The target is YtcD, a putative bacterial HTH-type transcriptional regulator.

Target sequence: MSKKILKKSRESYERLEQVIGCKWSVSVLEAIRMGINRPGALERSIEGISAKILSERLRKLTAYGLLDKHAFAEVPPRTEYVLTKTGESLVEIISRIQELDKEIHEAQ

Starting nanobody, numbered sequentially along the chain: DVQLVESGGGLVQAGGSLRLSCAASGFTFSDYSMYWGRQAPGKGREWVSFIYRSGRLTAYASSVKGRFTISRDNAKNTLYLQMNNLKPEDTALYYCAKQSSRGSGNVIFSWGQGTQVTVSS

All structures and outcomes here come from computational predictions of the interface, not from measurements.

Is a mutant with S to A at position 101 and R to T at position 102 better, worse or the same as the starting nanobody? It is predicted to bind better. In CDR3, A101 still rests on target I36 but loses serine's hydrogen bond to the G35 backbone. T102 only grazes target A41, giving up both a salt bridge with E80 and a potentially repulsive approach to R78. Binder G103 gains a backbone hydrogen bond to target R44. Neither mutation can be credited alone, and both enter the template, the best design so far.

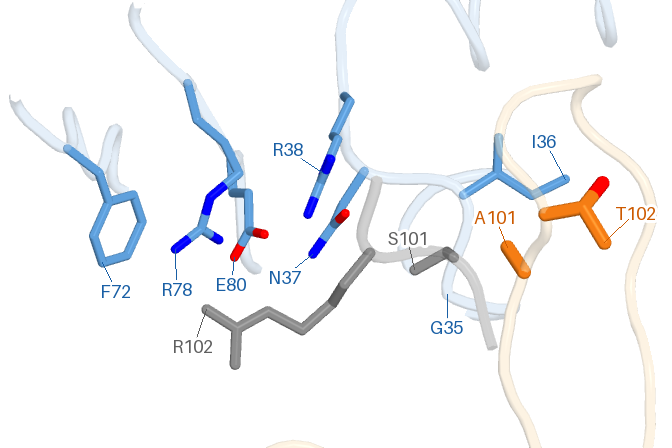
S to A at position 101 and R to T at position 102 near target I36, R78 and E80, with old side chains gray, new ones orange and target residues blue. Throughout, dashed lines are the polar contacts of just the one model drawn; some don't hold up in repeat predictions, and the text doesn't count them.

Do R to K at position 56 and T to V at position 102 strengthen or weaken binding? They are predicted to weaken it greatly. In CDR2, R56 lies against target K85 and forms a salt bridge with E88. Lysine keeps the charge, yet no reliable binding arrangement emerges. The pairing leaves open which mutation is responsible.

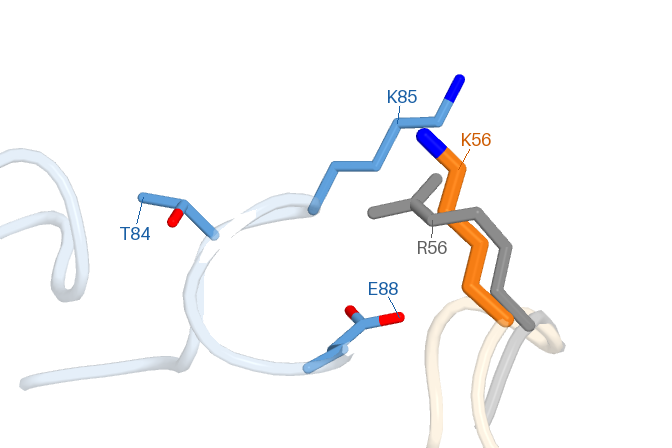
R to K at position 56, overlaid on the template's pose near target K85 and E88.

Imagine the template with R to E at position 53 and S to R at position 54. How would its affinity compare? Predicted affinity is far lower, with no dependable pose. Binder R53 normally contacts target V82, while S54 hydrogen-bonds to target E88. The charge reversal, the added bulk or both may disrupt this CDR2 patch.

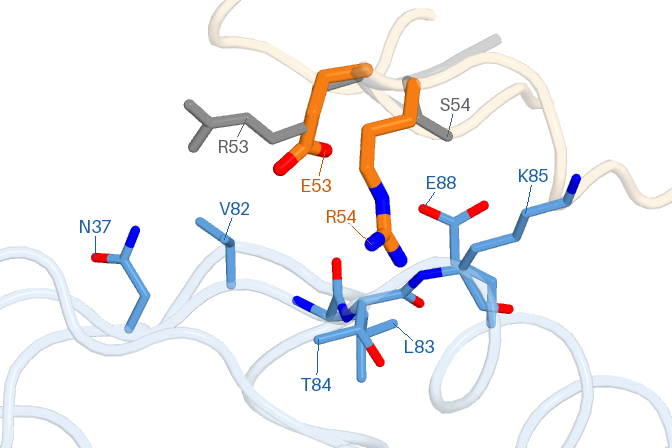
R to E at position 53 and S to R at position 54, overlaid on the template's pose near target V82 and E88.

Can R to Y at position 56 be regarded as beneficial? No, it is predicted to be highly detrimental, and the mutant cannot be placed with confidence. Tyrosine offers a packing surface but no positive charge, so it cannot reproduce arginine's salt bridge with target E88.

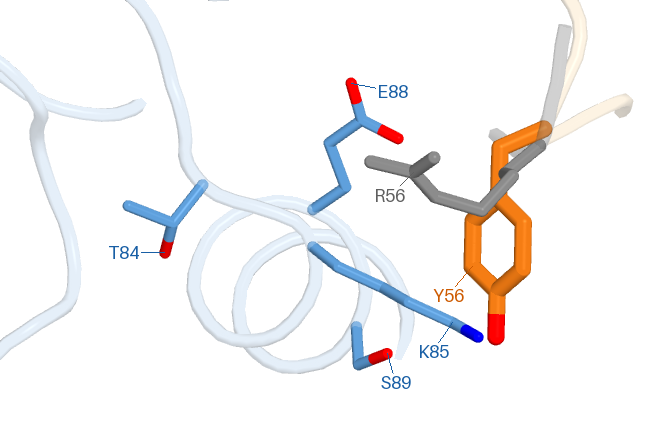
R to Y at position 56, near target K85 and E88.

Does A to Y at position 101 enhance affinity? No, predicted affinity is comparable. Alanine's contact with target I36 gives way to packing against R38 and A41, with hydrogen bonds to N37 and the backbones of G35, N37 and R38. Binder Y35, T58 and G105 also gain hydrogen bonds. However, binder Q99 loses its hold on target M34, and binder R56 stops packing against target E88. Gains and losses may cancel, and the template keeps alanine.

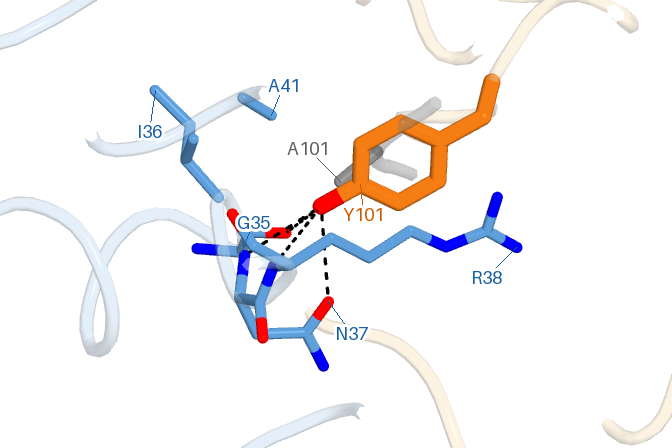
A to Y at position 101 near target I36, N37 and R38, with the template overlaid on the mutant's pose.

Would you expect R to D at position 56 and N to I at position 106 to destabilise the complex? Yes, severe destabilisation is predicted, leaving the pose uncertain. Binder N106 has no lasting target contact, whereas aspartate would put a negative charge where arginine pairs with target E88. Repulsion is plausible, though the two effects are not separated.

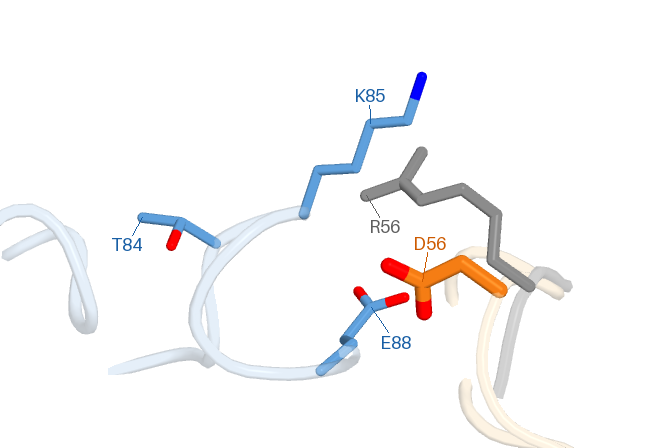
R to D at position 56, overlaid on the template's pose near target K85 and E88.

Is a mutant with R to E at position 53 and L to I at position 57 better, worse or the same as the template? Its predicted binding is far worse, without a convincing pose. Binder L57 sits against target R33, E88 and E92, where isoleucine's different branching might fit poorly. Replacing binder R53 beside target V82 could also be responsible.

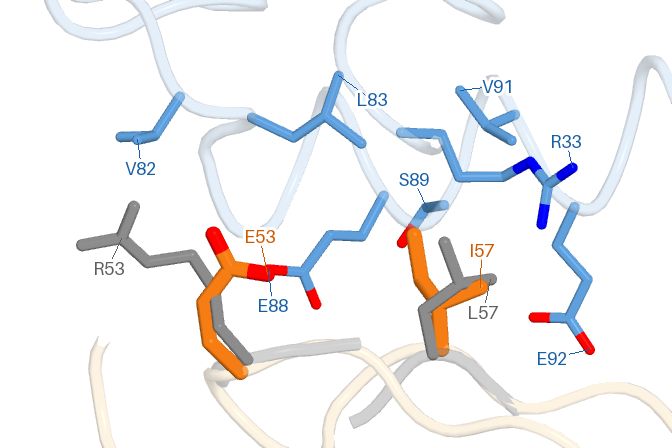
R to E at position 53 and L to I at position 57, overlaid on the template's pose near target R33, V82 and E88.

Does A to V at position 101 strengthen or weaken binding? It is predicted to weaken it. Valine keeps the contact with target I36 and adds G35, so the contacts do not explain the decline. Nor does size alone, since the larger tyrosine is tolerated.

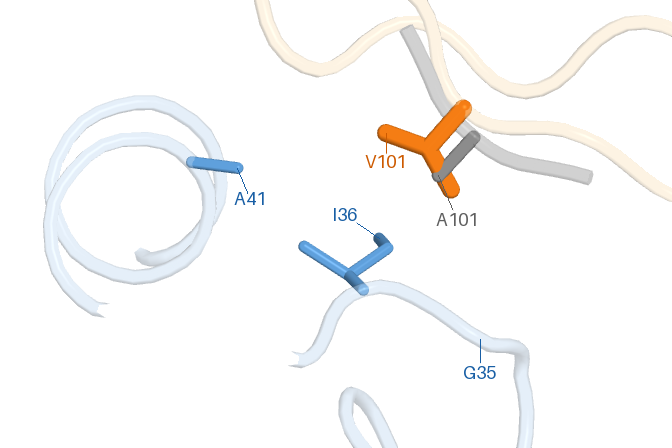
A to V at position 101, near target G35 and I36.

Suppose the template carries Q to R at position 99 and T to S at position 102. How would its affinity compare? Computed affinity is much lower, and no trustworthy pose results. Binder Q99 nestles against target M34 and hydrogen-bonds to its backbone, while T102 merely brushes target A41. That makes position 99 the likelier cause, though not an isolated one.

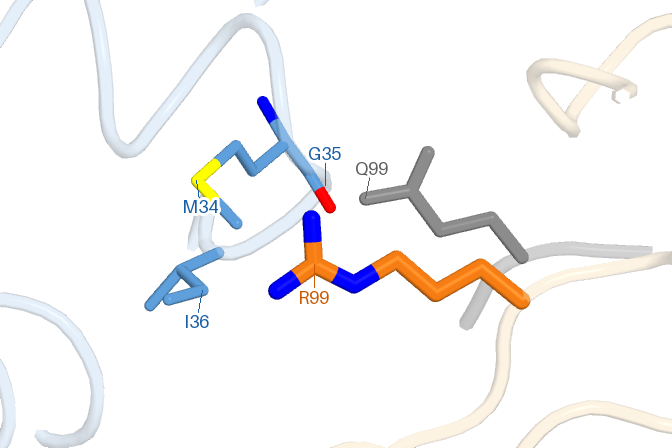
Q to R at position 99, overlaid on the template's pose near target M34.

Can S to Q at position 104 be considered beneficial? Yes, it is predicted to improve binding. Both polar side chains only skim target R44, so the contacts offer no clear reason. Q104 joins A101 and T102 in the template.

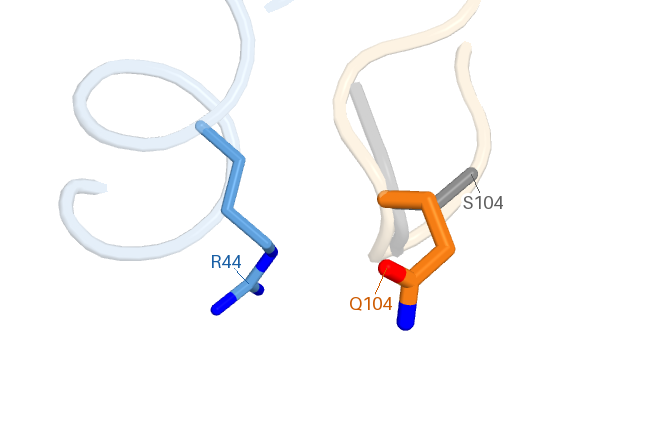
S to Q at position 104, near target R44.

Does S to N at position 54 enhance affinity over this template? No, predicted affinity is sharply diminished, and the binder's placement becomes uncertain. Serine's hydroxyl hydrogen-bonds to target E88. Asparagine can also donate hydrogen bonds, but its larger amide may not suit the spacing.

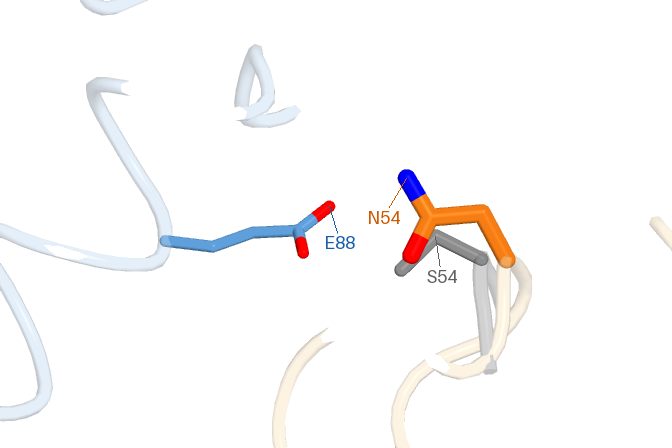
S to N at position 54, overlaid on the template's pose near target E88.

Would you expect G to R at position 105 to destabilise the complex? Yes, the modelled complex is much less stable. Glycine lightly touches target I36, A41 and S45, whereas arginine lies against the similarly charged R44. Binder A101 loses target I36, and binder G103 loses its hydrogen bond to target R44. This suggests that the loop needs glycine's smallness or flexibility.

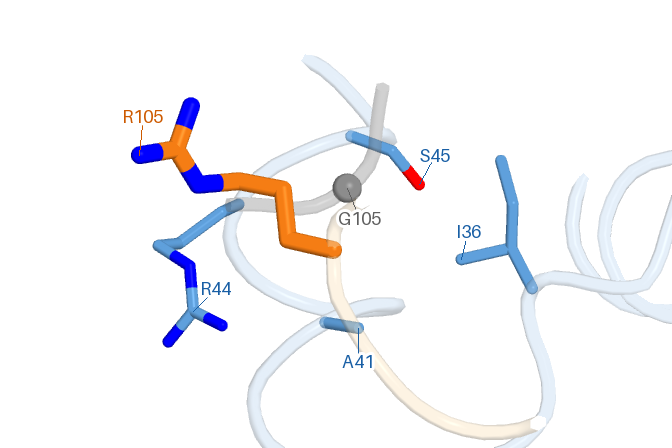
G to R at position 105, near target I36, A41, R44 and S45.

Is a mutant with Q to R at position 104 and V to A at position 107 better, worse or the same as the template? It is predicted to bind far worse. Position 104 still hardly meets target R44, but valine's packing against target M34 and I36 shrinks to a glancing contact with M34. Lost hydrophobic contact, added positive charge or both may be responsible.

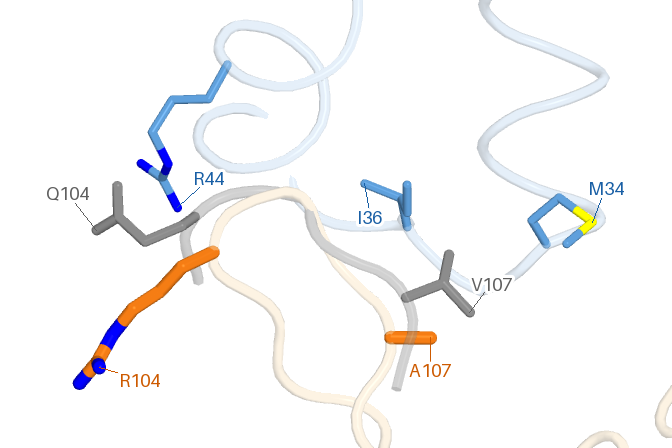
Q to R at position 104 and V to A at position 107, near target M34, I36 and R44.

With Q104 now in the template, does R to Y at position 56 strengthen or weaken binding? It is again predicted to weaken it greatly, with no reliable pose. The CDR3 gain apparently cannot compensate for removing the arginine that pairs with target E88.

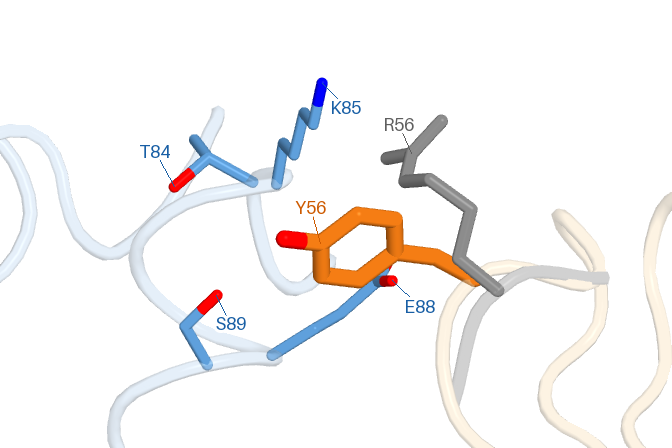
R to Y at position 56, overlaid on the template's pose near target K85 and E88.

Imagine changing only Q to R at position 99. How would affinity compare? Predicted affinity is far lower, and the pose is unresolved. This mutation is therefore damaging even with binder T102 intact. The longer, charged arginine probably cannot match glutamine's fit against target M34 and its backbone.

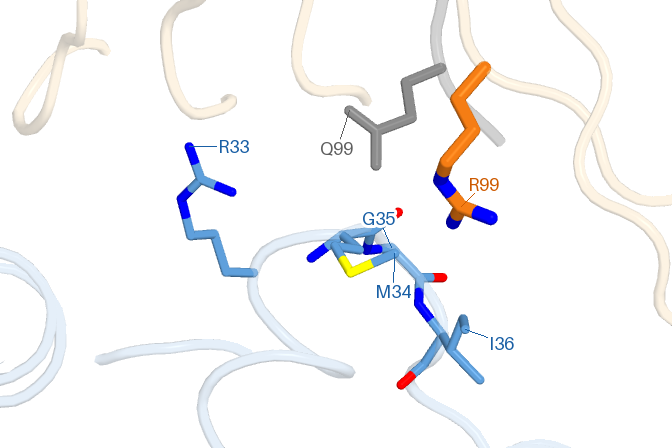
Q to R at position 99, overlaid on the template's pose near target R33 and M34.

Can R to K at position 56, on its own, be regarded as beneficial? No, it is predicted to be very harmful, yielding no credible pose. Positive charge alone seems insufficient. Arginine's reach and flat guanidinium group may be needed to pair with target E88 while lying against K85.

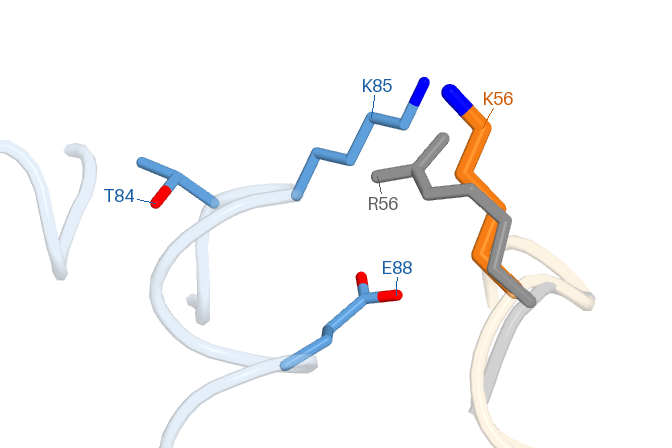
R to K at position 56, overlaid on the template's pose near target T84, K85 and E88.

Does R to L at position 56 enhance affinity? No, computed affinity falls steeply, and the binder has no well-defined placement. Leucine might mimic arginine's hydrocarbon stem beside target K85, but it cannot form the salt bridge with E88.

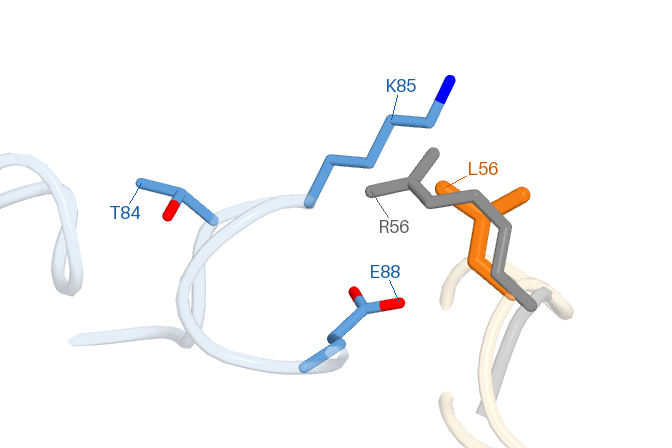
R to L at position 56, overlaid on the template's pose near target K85 and E88.

The best design overall carries S to A at position 101, R to T at position 102 and S to Q at position 104. It is predicted to bind far better than the starting nanobody, with moderate confidence in the modelled interface.

Final sequence: DVQLVESGGGLVQAGGSLRLSCAASGFTFSDYSMYWGRQAPGKGREWVSFIYRSGRLTAYASSVKGRFTISRDNAKNTLYLQMNNLKPEDTALYYCAKQSATGQGNVIFSWGQGTQVTVSS

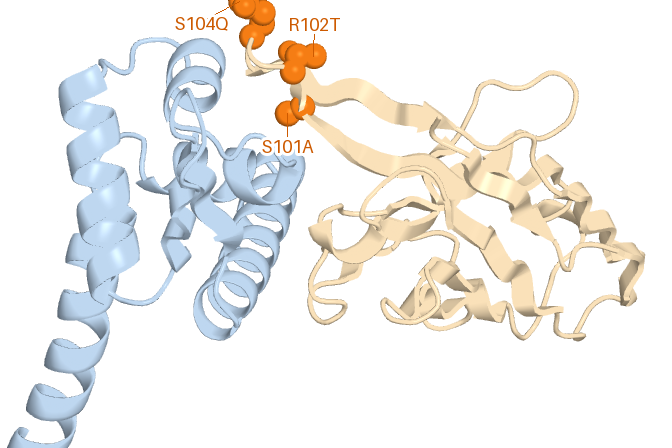
The whole final complex, with the target pale blue, the binder pale orange and side chains that differ from the start as orange spheres.

Against YtcD, the predictions favor a CDR2 built around target E88, with arginine at binder position 56 for the salt bridge and a small serine at 54 for the hydrogen bond. Binder F50, Y52 and L57 supply aromatic and aliphatic packing against target R33, Y52 hydrogen-bonds to the target L83 backbone, and binder R53 contacts target V82, although none of these is varied alone.

In CDR3, they favor glutamine at 99 against target M34, alanine at 101 against target I36 (tyrosine fares similarly through other contacts) and hydrophobic valine at 107 against both. The preferred loop also has uncharged, polar T102 and Q104, glycine at 105, and a G103 backbone that bonds to target R44.

They argue against replacing binder R56, even with lysine, enlarging S54, putting valine at 101, or introducing arginine at 99 or 105. Glutamate at 53 and alanine at 107 are also suspect, but appear only alongside other mutations.